# Nanobody substitutions against an Actinomycetes MarR-type protein

The target is an HTH marR-type domain-containing protein from Actinomycetes: MTNTPADEAPRWLDEEERRAWLGLVGIMRRLEQALDTQLRGEGLTHFEYGVMAALSESPQRELRMSALAAYAEGSLSRLSQVVARLERKGYVHRRPDPADGRYTLATLTDEGYAKIVSAAPGHVAEVRRLVFDPLTKAQVRQLGHIGQRILHTIAPDHGDGVHRTDPSR

The starting nanobody, numbered sequentially and not by an antibody scheme, is: QVQLQESGGGLVQAGGSLRLSCAASGSISSNSTMGWYRQAPGKQRELVAVILVTFTSYADSVKGRFTISRDNAKNTVYLQMDSLRPEDTAVYYCNARGFFRLGPPYWGQGTQVTVSS

Every structure and binding effect described here is a computational prediction, not a measurement.

Trial 1. L102R puts a charged side chain in place of a CDR3 leucine that rests on the target's V124. With L102R in place, predicted binding is weaker than for the parent sequence. The variant has no reliable pose to inspect, but a valine surface probably offers arginine little in return for shedding its water. Leucine stays.

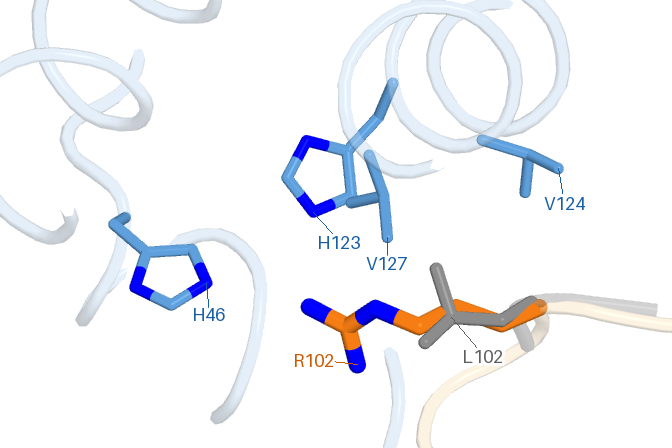
L102R near target H123, V124 and V127, with the old side chain gray, the new one orange and the target's residues blue. These views use one predicted model apiece and draw its polar contacts as dashes; the text counts only contacts that most of the models share.

Trial 2. R101Y replaces a CDR3 arginine that lies against target A53 and E57, hydrogen-bonds to S56 and forms a salt bridge with E57. The binder bearing R101Y is predicted to stick less well than the parent sequence, so arginine stays. Its placement is uncertain, though a rigid, neutral ring seems unlikely to reproduce arginine's flexible reach and polar contacts.

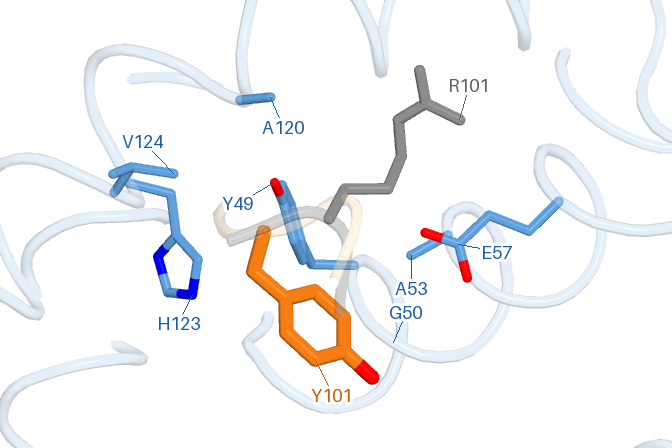
R101Y with target Y49, A53, E57 and A120.

Trial 3. F55Y adds a hydroxyl to a CDR2 ring that sits on target L63 and A67. The takeaway is that predicted binding holds steady, and the parent sequence is kept. Tyrosine retains both contacts and adds target R64. The pose shifts: binder R97 and R101 lose their salt bridges to target E57, while R101 gains a backbone hydrogen bond to it. These gains and losses may simply cancel.

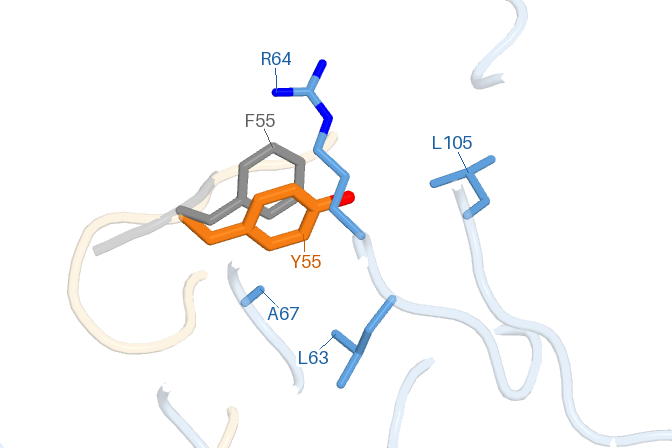
F55Y beside target L63, R64 and A67, with the old binder laid onto the new pose.

Trial 4. R101H puts an imidazole where the binder's arginine engages target A53, S56 and E57. With histidine there, modelled binding is weaker than for the parent sequence, and the substitution is dropped. No dependable pose emerges. Histidine is shorter and mostly uncharged, so its ability to hydrogen-bond is presumably not enough to stand in for arginine.

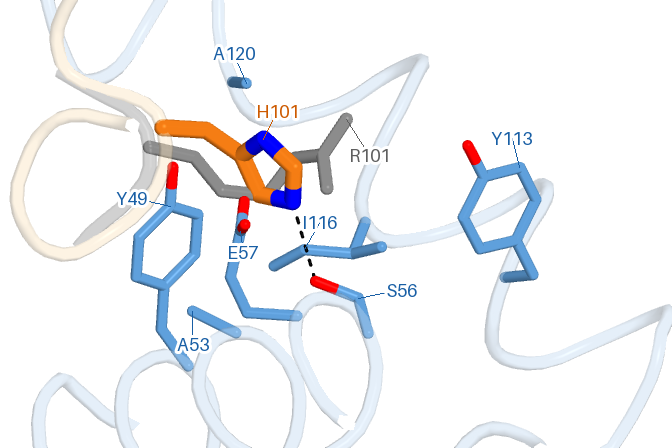
R101H among target A53, S56, E57 and I116.

Trial 5. T54G removes a CDR2 side chain that contacts target H158 and G159. The glycine variant is expected to stick about as well as the parent sequence and is not carried forward. In a shifted pose, glycine only grazes target R164, and binder S57 loses its packing against target P59. The threonine's contacts seem to contribute little on balance.

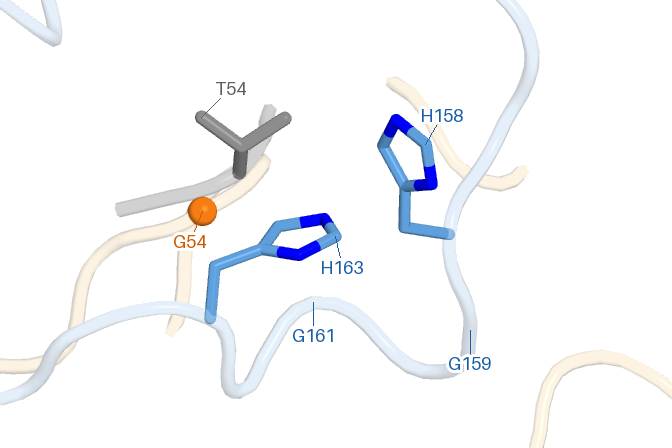
T54G near target H158, G159 and H163.

Trial 6. V50I lengthens a CDR2 valine that only brushes target E57, S58 and P59. The upshot is essentially unchanged predicted binding, so valine stays. Isoleucine settles against P59, but the pose moves and the binder's framework L47 loses contact with target S58. This looks like one packing contact traded for another.

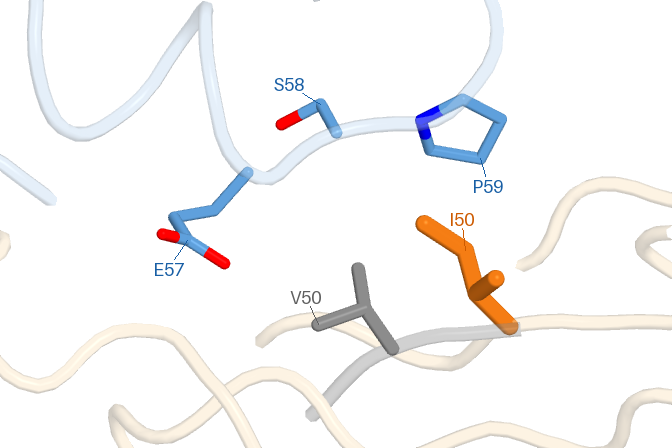
V50I facing target E57, S58 and P59.

Trial 7. S30W places an indole in CDR1, where serine makes no consistent contact with the target. With S30W in place, predicted binding is stronger, and this becomes the parent sequence. Tryptophan lies against Q148 and L151 on a target helix, although binder F55 loses contact with target A67. The broad ring probably helps by covering surface that serine is too small to reach, including a hydrophobic leucine.

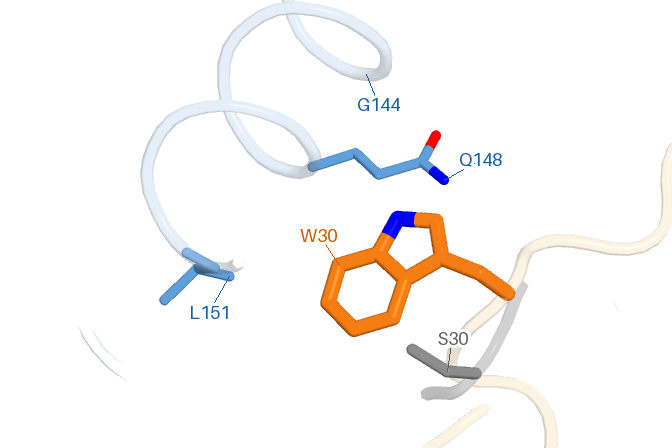
S30W alongside target G144, Q148 and L151.

Trial 8. F99R exchanges a CDR3 phenylalanine, which leans on target Y71, for arginine. The binder bearing F99R is predicted to stick better than the parent sequence, and the substitution joins S30W. Arginine still lies against Y71, and it also hydrogen-bonds to that residue's backbone and forms a salt bridge with target E73. Elsewhere, binder F55 regains target A67 and binder D60 gains hydrogen bonds to target Q60, while binder R97 loses its salt bridge to target E57. The likely advantage is that arginine's long stem preserves packing while its tip finds polar partners.

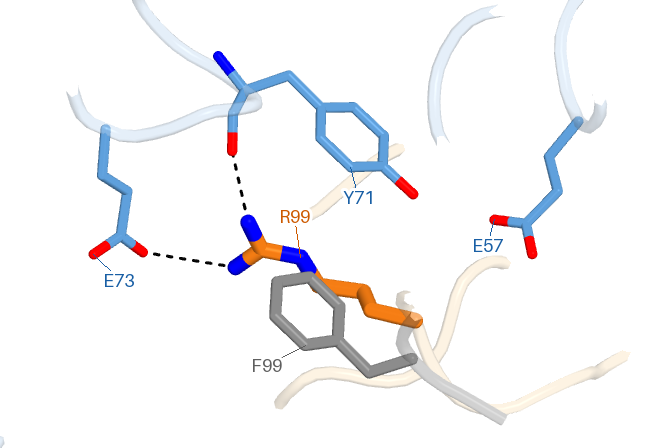
F99R with target E57, Y71 and E73.

Trial 9. L52K introduces lysine at a CDR2 leucine that also rests on target Y71. Here the takeaway is that predicted binding deteriorates sharply, and leucine is retained. The variant cannot be placed with confidence. A plausible reading is that this side of Y71 needs a nonpolar partner, and that lysine brings a charge with nothing to compensate it.

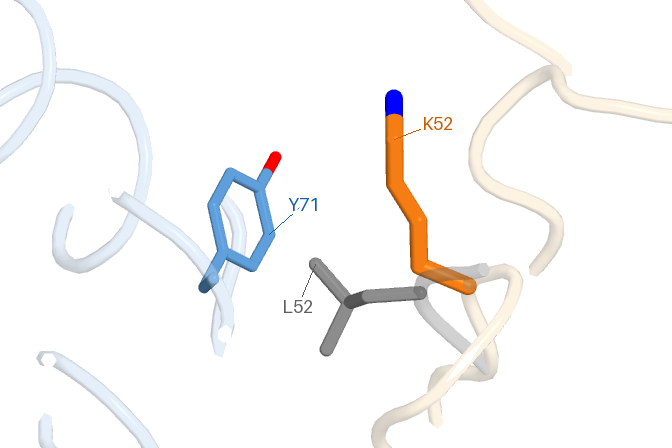
L52K beside target Y71, with the variant laid onto the earlier design's pose.

Trial 10. F100Y adds a hydroxyl to a CDR3 residue that covers target G50 and makes a backbone hydrogen bond to Y49. With tyrosine in place, computed binding is about the same, so the parent sequence stands. Both contacts persist, as one might expect when the ring and backbone are preserved. Binder R97 and R101 gain salt bridges to target E57, and R101 loses its backbone hydrogen bond there. As in trial 3, exchanging these interactions appears to make little net difference.

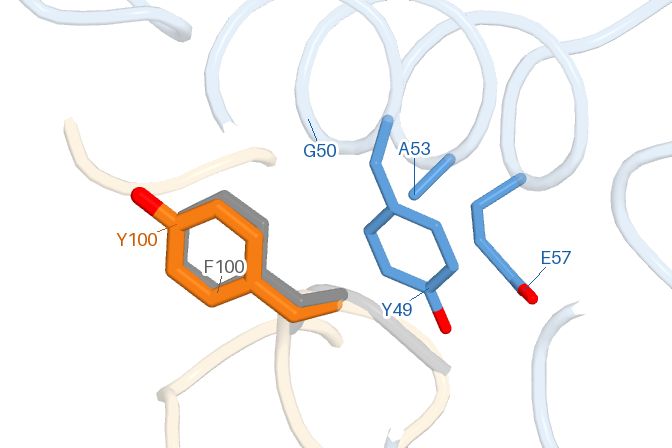
F100Y next to target Y49, G50, A53 and E57.

Trial 11. R99Y puts an aromatic ring where the binder's arginine contacts target Y71, bonds to its backbone and pairs with E73. The tyrosine variant is predicted to stick worse than the parent sequence and is set aside. It only skims Y71 and E73. Binder F55 also loses target A67, binder R101 loses target I116, and binder D60 loses its backbone hydrogen bond to target Q60. Together with trial 8, this suggests that a ring, even with a hydroxyl, cannot supply what arginine does here.

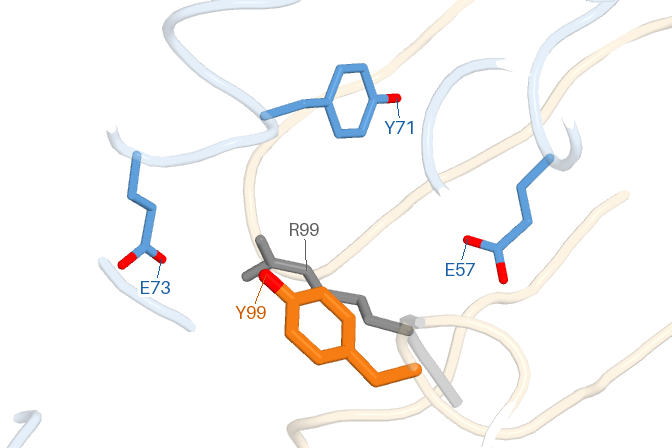
R99Y near target E57, Y71 and E73.

Trial 12. I28T swaps a CDR1 isoleucine with no persistent target contact for the smaller, more polar threonine. The result is that predicted binding improves, and I28T enters the parent sequence. Threonine makes no persistent contact either, so the contacts do not explain the gain. An effect on the loop carrying binder W30 is possible, but that is conjecture.

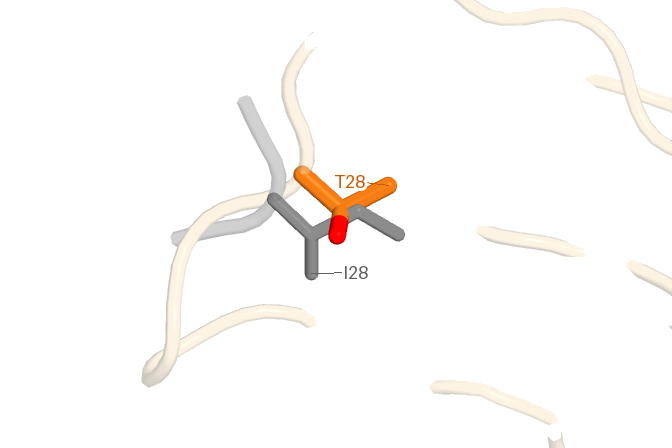
I28T, with no target residue close enough to be drawn.

Trial 13. R101N shortens the CDR3 arginine, which now hydrogen-bonds to target S56, makes a backbone hydrogen bond to E57 and lies against E57 and I116. With R101N in place, predicted binding is far weaker than for the parent sequence, which is kept. There is no trustworthy pose, but a short, neutral amide probably cannot span the two target helices that arginine touches.

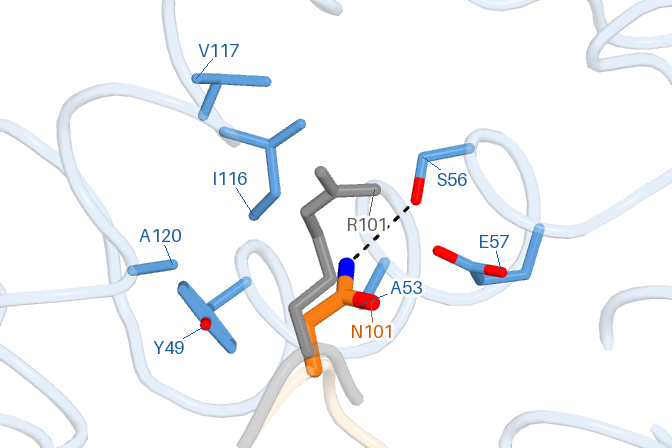
R101N among target A53, S56, E57 and I116.

Trial 14. S57E puts glutamate at a CDR2 serine that lightly contacts target P59 and L63. The binder bearing S57E is expected to stick about as well as the parent sequence, so serine stays. The longer side chain packs against both residues, while binder V53 picks up target D160 and binder F100 picks up target A72. The cost of bringing a carboxylate near nonpolar side chains may offset the extra packing.

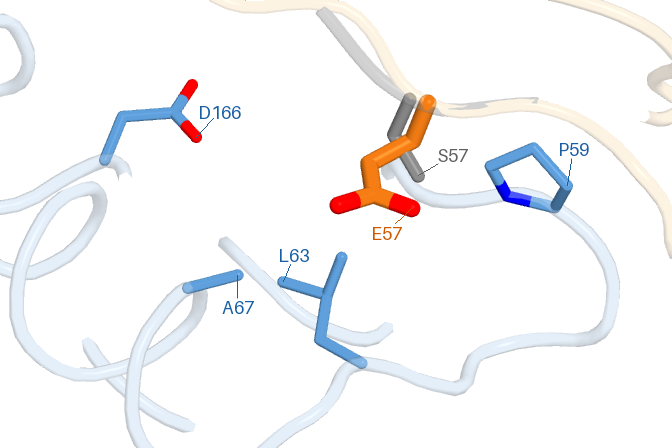
S57E with target P59, L63, A67 and D166.

Trial 15. R101E reverses the charge of the binder residue that contacts target S56, E57 and I116. The takeaway is a steep fall in predicted binding, and arginine remains. No convincing pose is found. Repulsion from target E57 may contribute, but neutral asparagine also fares very poorly, so losing arginine's length and hydrogen-bonding tip is probably part of the explanation.

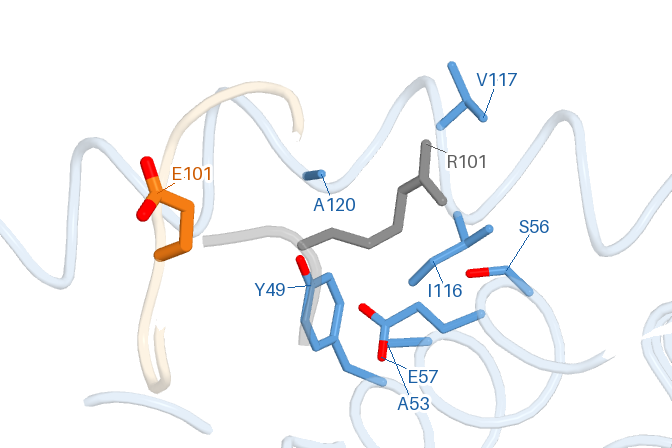
R101E near target S56, E57 and I116, with the variant laid onto the earlier design's pose.

Trial 16. R99K substitutes lysine for the CDR3 arginine that packs against target Y71 and E73, bonds to the Y71 backbone and forms a salt bridge with E73. With R99K in place, modelled binding is weaker than for the parent sequence, and the substitution is dropped. Lysine keeps the hydrogen bond, the salt bridge and the Y71 contact, but no longer packs against E73. Charge alone seems insufficient, and arginine's broad, flat guanidinium may fit this spot better.

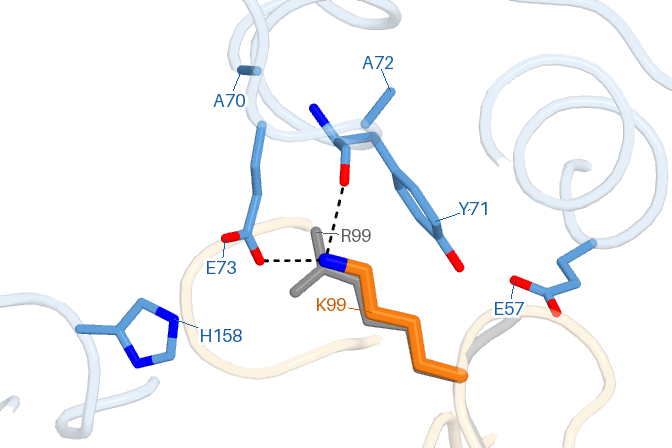
R99K beside target A70, Y71, A72 and E73.

The best design carries I28T/S30W/F99R. It has a confidently modelled interface and is predicted to bind far better than the starting nanobody.

Its sequence is: QVQLQESGGGLVQAGGSLRLSCAASGSTSWNSTMGWYRQAPGKQRELVAVILVTFTSYADSVKGRFTISRDNAKNTVYLQMDSLRPEDTAVYYCNARGRFRLGPPYWGQGTQVTVSS

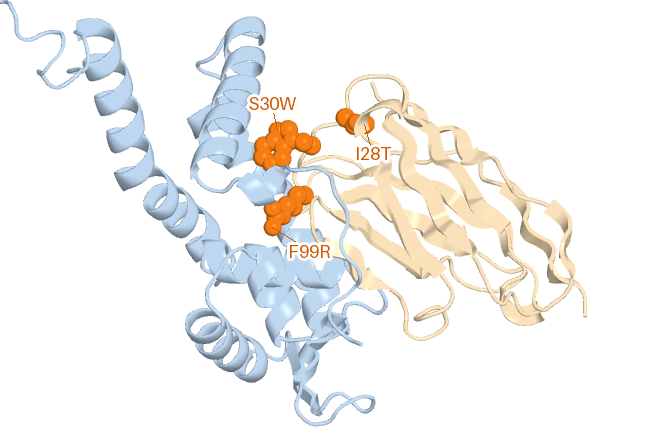
The whole final complex, with the target pale blue, the binder pale orange and the I28T/S30W/F99R side chains as orange spheres.

Against this target, the predictions favor two arginines in the binder's CDR3. R101 reaches target S56, E57 and I116, and tyrosine, histidine, asparagine and glutamate all fall short of it. R99 combines packing and polar contacts at target Y71 and E73, and outperforms phenylalanine, tyrosine and lysine. The predictions also favor nonpolar packing from binder L52 onto target Y71 and a large aromatic at binder position 30 over target Q148 and L151. Threonine is preferred to isoleucine at binder position 28, for reasons the contacts do not reveal.

Binder positions 55 and 100 accept either phenylalanine or tyrosine, and V50I, T54G and S57E leave predicted binding about level, so an added contact is not necessarily a gain. The changes to avoid are replacing either of those arginines and putting a positive charge in place of binder L52 or L102.